A nanobody against a bacterial Fe2OG dioxygenase domain

The target was a bacterial Fe2OG dioxygenase domain-containing protein, possibly a single domain of it. All structures and binding outcomes described here were computed, not measured.

Target sequence: MKEIVHYSDNTIVIKKLLEDIVCDSLIRESEAVGFDDAPITTSSGPVMRQDIRNNTRVIIDRADMADQMWRLCRDYMFDEFKGRIAIGLNERFRFYRYDKGEQFDWHHDGYYERDNGERSQFTLMFYLNDDYIGGTTDFGEFSITPEKGDALLFWHHQIHRGSPVISGTKYVIRTDVMYSNRT

Starting nanobody: QVQLQESGGGLVQAGGSLRLSCAVSGSIANIEFMGWYRQAPGKQREFVASIMTDGGQLYRDSVKGRFTISRDNAKNTVYLQMNSLKPEDTAVYYCNAFAEEKDPDYDPDNYWGQGTQVTVSS

Predicted structure:
Amino acid sequence: MKEIVHYSDNTIVIKKLLEDIVCDSLIRESEAVGFDDAPITTSSGPVMRQDIRNNTRVIIDRADMADQMWRLCRDYMFDEFKGRIAIGLNERFRFYRYDKGEQFDWHHDGYYERDNGERSQFTLMFYLNDDYIGGTTDFGEFSITPEKGDALLFWHHQIHRGSPVISGTKYVIRTDVMYSNRT
Amino acid sequence: QVQLQESGGGLVQAGGSLRLSCAVSGSIANIEFMGWYRQAPGKQREFVASIMTDGGQLYRDSVKGRFTISRDNAKNTVYLQMNSLKPEDTAVYYCNAFAEEKDPDYDPDNYWGQGTQVTVSS
Repeated sequence: MKEIVHYSDNTIVIKKLLEDIVCDSLIRESEAVGFDDAPITTSSGPVMRQDIRNNTRVIIDRADMADQMWRLCRDYMFDEFKGRIAIGLNERFRFYRYDKGEQFDWHHDGYYERDNGERSQFTLMFYLNDDYIGGTTDFGEFSITPEKGDALLFWHHQIHRGSPVISGTKYVIRTDVMYSNRT
Repeated sequence: QVQLQESGGGLVQAGGSLRLSCAVSGSIANIEFMGWYRQAPGKQREFVASIMTDGGQLYRDSVKGRFTISRDNAKNTVYLQMNSLKPEDTAVYYCNAFAEEKDPDYDPDNYWGQGTQVTVSS
């Protein structure tokens, strides 16, 4: 069992979930695909808001990776939450890169719902490096500075931000924990 | 188009009170969270308080017991009652509203007001 750090009822860090070589491989894969500017969602569709977020993103759909990462993390999940049972990960992985001065200001996360009614409820972040300064993951009452290989699990509704990176480059991946239909 | 309008800022002596209001107007279908943030000169914007549609509240530790957030869902308006004000509460206060989105390819919409100045003199 990996060490778990509890920050709140719905927010935990799983220490060293990923090995260093896996983190390095994922950074290389994301750079090979190439990062682009990331919009925000509005009622009129996606809009670029550099004052809210100016980090970059690449989206990679990998069902095999979702299965592999699920096997590593499933024992740490909140198994039942709001009448639904945890069943796996969203196959859509969002890779984020924060260069010096880049951030993602205070927000809540959106959720994913499949056509069959399966819905995500938790964000799962993988931190691929820690050789940067700044770039904390801040919540309303606490801040987290994960180390390379750590995973952060939190309820989508948790207010949070990626604080500005002061030096270096921060690499993180977001996916979602998928939950069954309500019981 | 969505607009957030803060009001109620001003100059007050330490120990005094102010009440901030923020009204949301325009086409916004699904505001799940409203809240207050603040930014002092030379500092990063920091969280102050938030309130969910169901009445759930969250506060920054340094304001607990002094500040109270409340919400009128029918008017899409959030209020911040600030009591026992201290010089360190001096900042521009920003209203914020979040709409929950079910498409994970897009992050939730994040609406900000222009800010209202609160100045607490010793």

Residues are numbered sequentially along each chain, without an antibody numbering scheme. The starting binder met the target mainly through CDR3 and its framework. Its CDR3 lay across target T41, H108, Y111 and Y112, with binder D107 forming a salt bridge to target R53. Framework residues Y37, F47 and W112 gathered around the target's W106.

1. The first candidate combined L58→V in CDR2 with D105→H and N110→Y in CDR3. Binder L58 had rested against target E141, D105 had paired with target R92, and N110 had hydrogen-bonded to the backbone of target W106. The calculation disfavored the set, and the starting design remained the running best. No reliable pose emerged, leaving the responsible mutation unidentified.

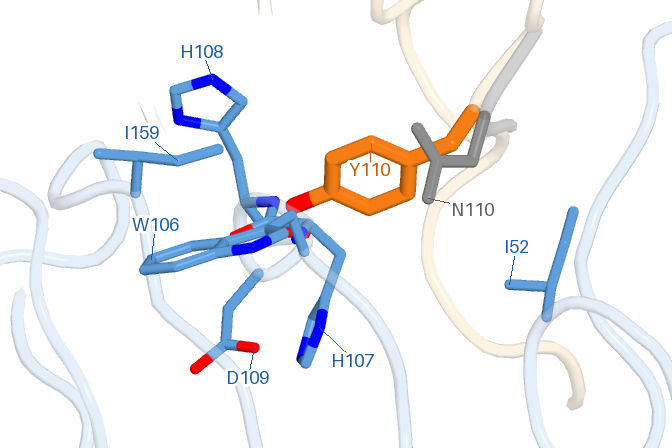
N110→Y near target W106 and H107, with the variant laid onto the earlier pose; the old side chain is gray, the new one orange and target residues blue. In every panel, a dashed line is a polar contact in that particular model; the text goes by what most predictions agree on, which may be fewer bonds.

2. Next came F98→L, E101→P and P108→L, all in CDR3. Binder F98 had touched target H108, E101 had grazed target T41, G110 and Y111, and P108 had lain against target H108 and D109. This candidate was disfavored and dropped. Its placement was uncertain, though moving a proline could have reshaped the loop.

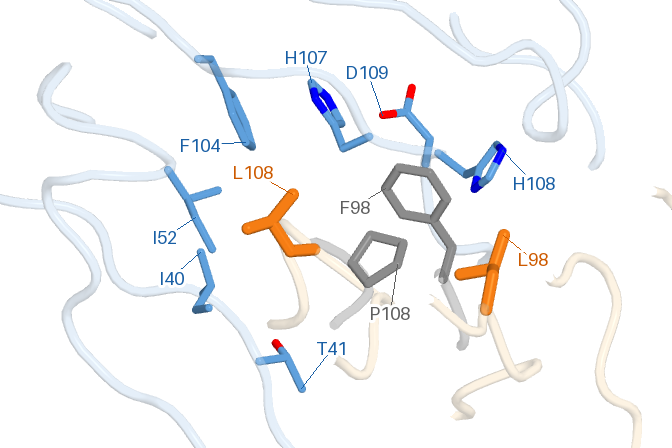
P108→L and F98→L near target H107, H108 and D109.

3. L58→Q alone replaced the CDR2 leucine beside target E141. The calculation favored it, and it became the running best. The glutamine hydrogen-bonded to the backbone of target H157 and I159 and leaned on I159, while binder M52 gained contact with H157. An amide can satisfy exposed backbone groups as leucine cannot, which probably explains the gain.

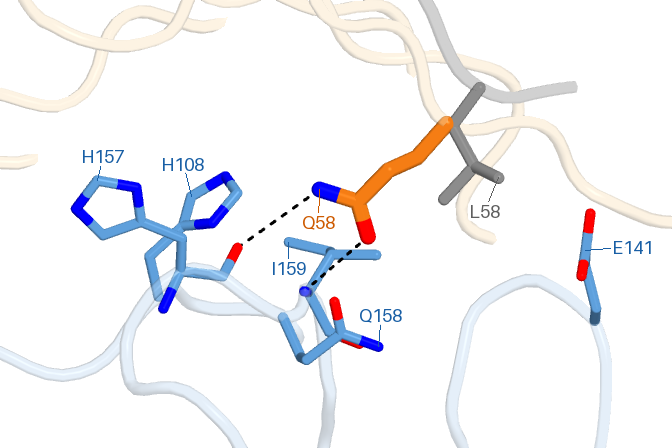
L58→Q among target E141, H157, Q158 and I159.

4. E101→T, D103→Y and Y106→F altered CDR3. Binder E101 and D103 had both made backbone hydrogen bonds with target Y111, E101 also touching T41, while Y106 had only brushed target R94. The result was about level, and the running best stood. Both bonds disappeared, but F106 settled against target T41 and P46, so losses and gains may have cancelled.

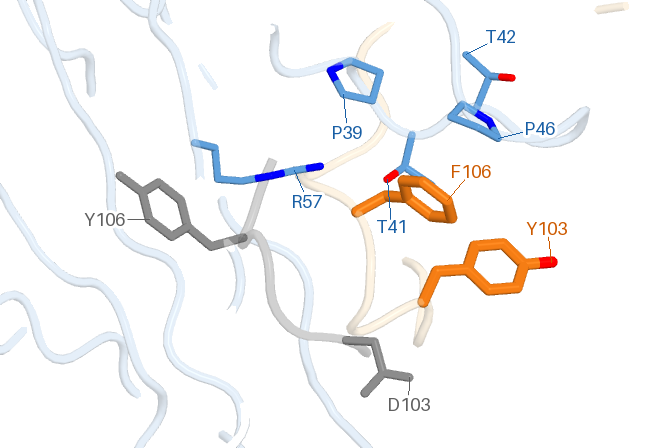
Y106→F and D103→Y near target T41 and P46, with the old binder laid onto the new pose.

5. F33→I exchanged the CDR1 ring that lay against target H108 and H157. The calculation was indifferent, and the mutation was not kept. Isoleucine reached the same histidines, suggesting that this spot did not require an aromatic ring.

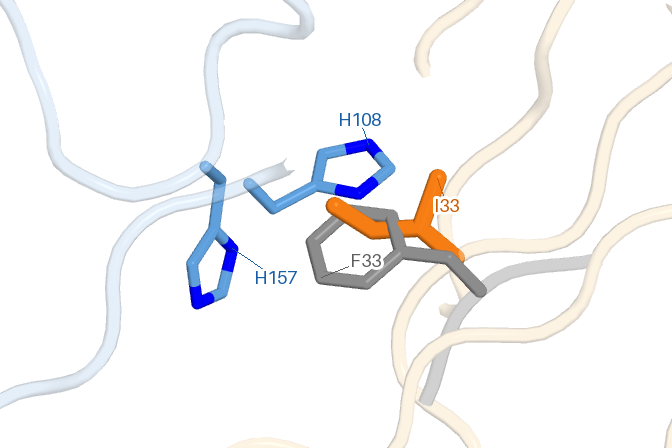
F33→I beside target H108 and H157.

6. D107→S replaced the CDR3 aspartate that paired with target R53, touched F104 and made a backbone hydrogen bond with T41. This candidate was neither favored nor disfavored, and was left aside. Serine instead bonded to the backbone of target H108. The salt bridge seemed dispensable in this setting, perhaps because another polar contact replaced it.

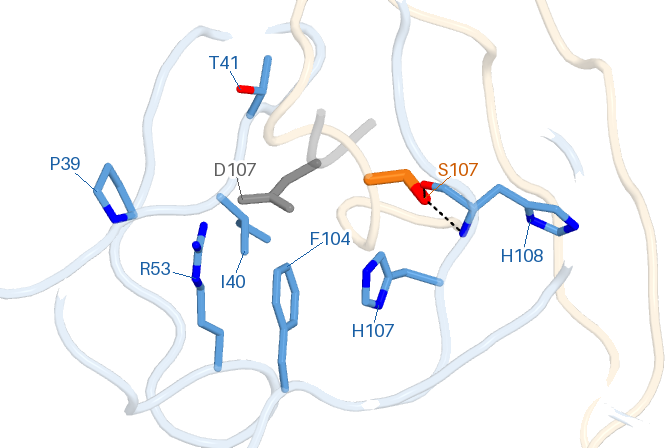
D107→S near target T41, R53, F104 and H108.

7. F33→H, S50→L and K102→F spanned all three CDRs. Binder F33 had contacted target H108 and H157, and S50 had barely reached H108. K102 had touched target Y111 and held E113 through a salt bridge and a backbone bond. The calculation disfavored the combination, which was discarded. H33 bonded to the backbone of target H157, while binder Q58 lost its bond there. L50 met target I159, and F102 lay against target Y111, Y112 and E113 without the lysine's polar links. The added packing may not have repaid those losses.

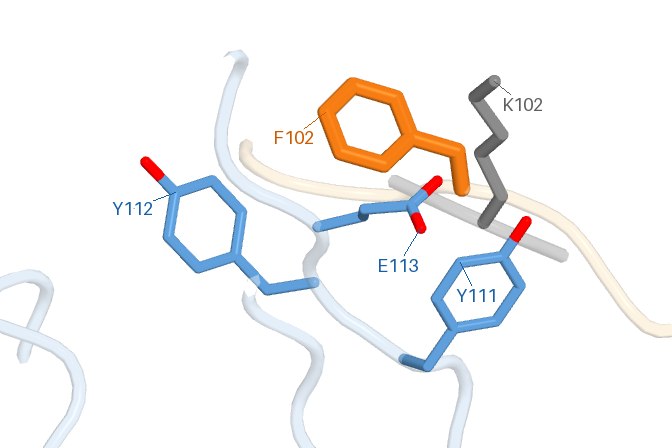
K102→F beside target Y111, Y112 and E113.

8. D103→T, D109→I and N110→Q were made together in CDR3. Binder D103 had a backbone bond with target Y111, D109 had one with T41 and touched T42, and N110 had only skimmed target I52 and W106. The set was favored and carried forward as the running best. T103 met target T41, I109 spread along T41, T42 and S43, and Q110 took up a backbone bond with T41. Shedding negative charge and covering this uncharged loop plausibly helped, although no mutation was isolated.

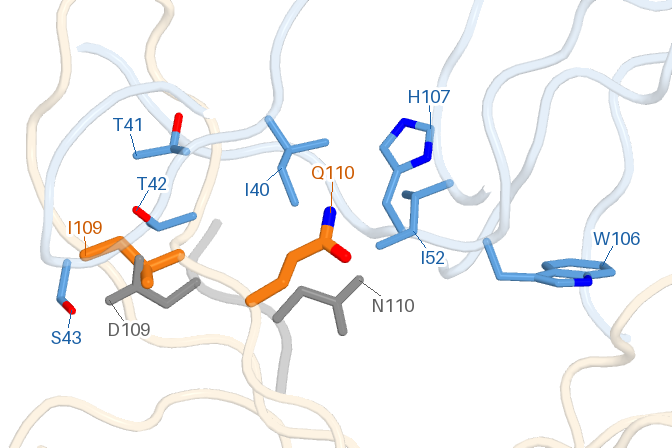
D109→I and N110→Q near target T41, T42 and S43.

9. F33→Y in CDR1 accompanied D105→P and I109→E in CDR3. Binder F33 had lain on target H108 and H157, D105 had paired with target R57 and bonded through its backbone to R94, and I109 had covered target T41 to S43. The candidate was strongly disfavored and abandoned. It had no dependable pose, so a constrained backbone at 105 and restored charge at 109 were only possible causes.

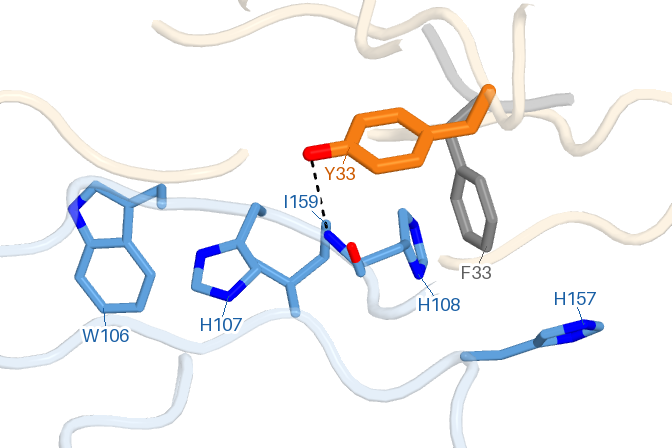
F33→Y near target H108 and H157.

10. F98→Y added a hydroxyl to the CDR3 ring lying against target H107 and H108. The calculation disfavored it, leaving the running best unchanged. Tyrosine kept H108 but lost H107, and binder W112 lost contact with target I52. The site may have offered little room and no partner for the hydroxyl.

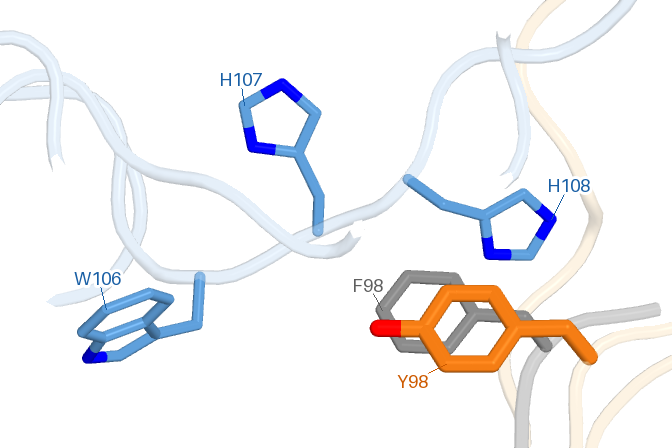
F98→Y beside target W106, H107 and H108.

11. This candidate carried S50→M in CDR2, with D107→Y and P108→T in CDR3. Binder S50 had grazed target I159, D107 had paired with R53, and P108 had fitted against target H108, D109 and G110. It was heavily disfavored and not retained. M50 reached target I159 as binder Q58 lost that contact, Y107 lay on T41 without a salt bridge, and T108 scarcely met the target. Since serine had been tolerated at 107 in an earlier background, added bulk or the missing proline seemed likelier causes than lost charge alone.

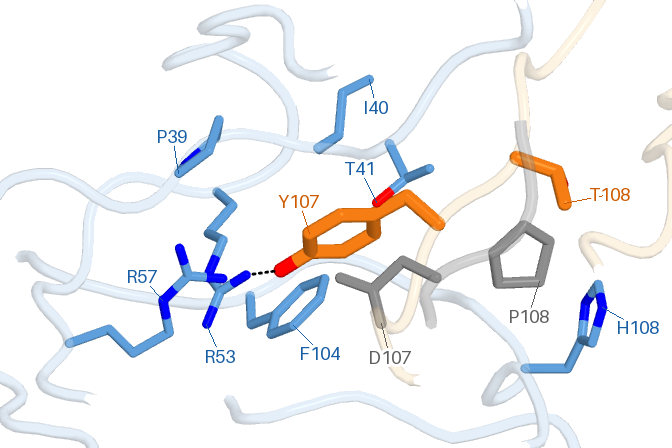
D107→Y and P108→T near target T41, R53 and H108.

12. Y106→H, I109→V and Y111→V shortened side chains in CDR3. Binder Y106 had touched target R92, R94, Y111 and Y112 and made a backbone bond with G110. I109 had covered target T41 to S43, and the binder's Y111 had brushed S43. The calculation disfavored the trio, and it was set aside. V109 kept its predecessor's partners, but H106 retained only target Y112 and V111 made no lasting contact. Reduced packing at 106 was a plausible cause.

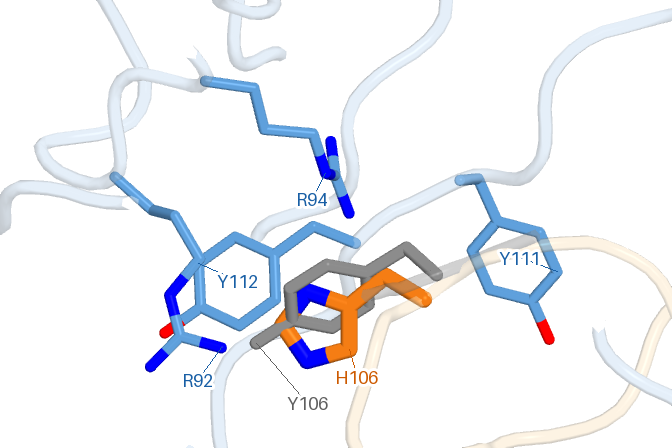
Y106→H near target R92, R94, Y111 and Y112.

13. E100→G, Y106→W and P108→N also fell in CDR3. Binder E100 had bonded to target H108 and touched Y111, Y106 had lain among target R92, R94, Y111 and Y112, and P108 had rested on target H108 to G110. Strongly disfavored, the candidate went no further. G100 and W106 hardly reached the target, although N108 bonded to the backbone of H108 and G110. Gaining a glycine and losing a proline may also have loosened the loop.

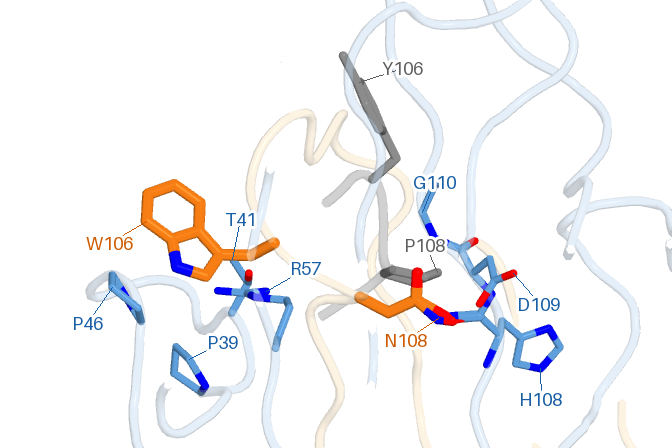
Y106→W and P108→N near target T41, H108, D109 and G110, with the old binder laid onto the new pose.

14. T103→Q lengthened the CDR3 residue resting on target T41. The calculation showed no clear preference, so threonine stayed. Glutamine only grazed T41, suggesting that this contact contributed little.

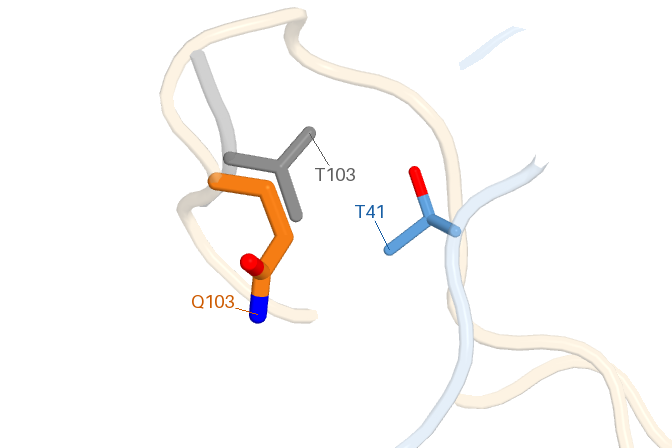
T103→Q beside target T41.

15. F33→S, Y59→F and D105→G changed each CDR. Binder F33 had contacted target H108 and H157, and Y59 had skimmed G140 and E141. Binder D105 had paired with target R57 and bonded through its backbone to R94. The calculation strongly favored this candidate, which became the running best. S33 hydrogen-bonded to target H108, neighboring E32 moved against that histidine, and F59 remained peripheral. G105 kept the R94 bond, while binder D107 now paired with target R53, R94 and R174. Smaller residues may have let the loops settle differently, even as binder Y106 lost packing, but the credit could not be divided.

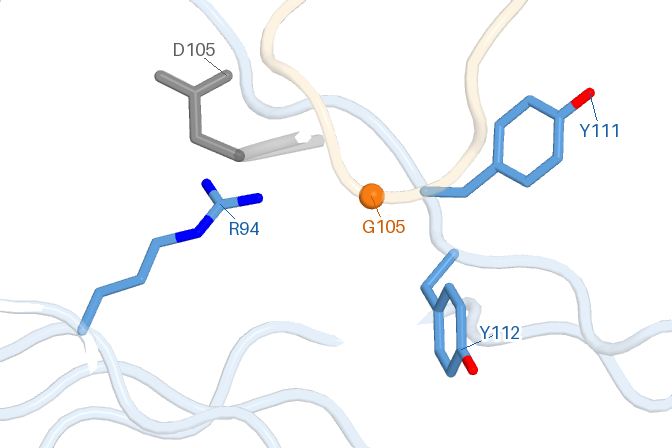
D105→G near target R94, Y111 and Y112, with the old binder laid onto the new pose.

That last candidate was the best overall, strongly favored over the start and with a confidently predicted interface. It carried F33→S, L58→Q, Y59→F, D103→T, D105→G, D109→I and N110→Q.

Final nanobody: QVQLQESGGGLVQAGGSLRLSCAVSGSIANIESMGWYRQAPGKQREFVASIMTDGGQQFRDSVKGRFTISRDNAKNTVYLQMNSLKPEDTAVYYCNAFAEEKTPGYDPIQYWGQGTQVTVSS

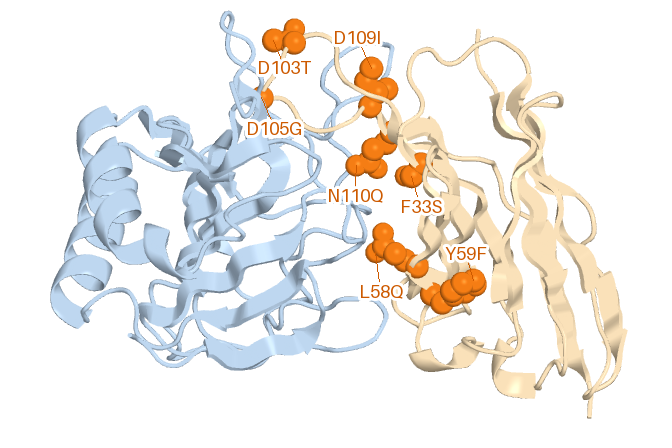
The final complex, with the target pale blue, the binder pale orange and side chains that differ from the start as orange spheres.

Against this target, the predictions favor an amide at binder position 58 to meet the backbone of target H157 and I159, and phenylalanine over tyrosine at 98 against target H107 and H108. Framework Y37 and F47, never varied, supplied aromatic packing on target W106. With less certainty, because the mutations came in groups, the predictions favor serine at 33 to bond with target H108, glycine at 105 beside R94, proline at 108 against target H108 to G110, and a branched nonpolar residue at 109 along T41 to S43. Aspartate at 107 suited the target's arginines in the final model, although serine had served as well earlier. Position 103 appeared tolerant. The predictions argue against a hydroxyl on the ring at 98 and, tentatively, against enlarging residue 50, replacing P108, or trading polar links for bulky side chains.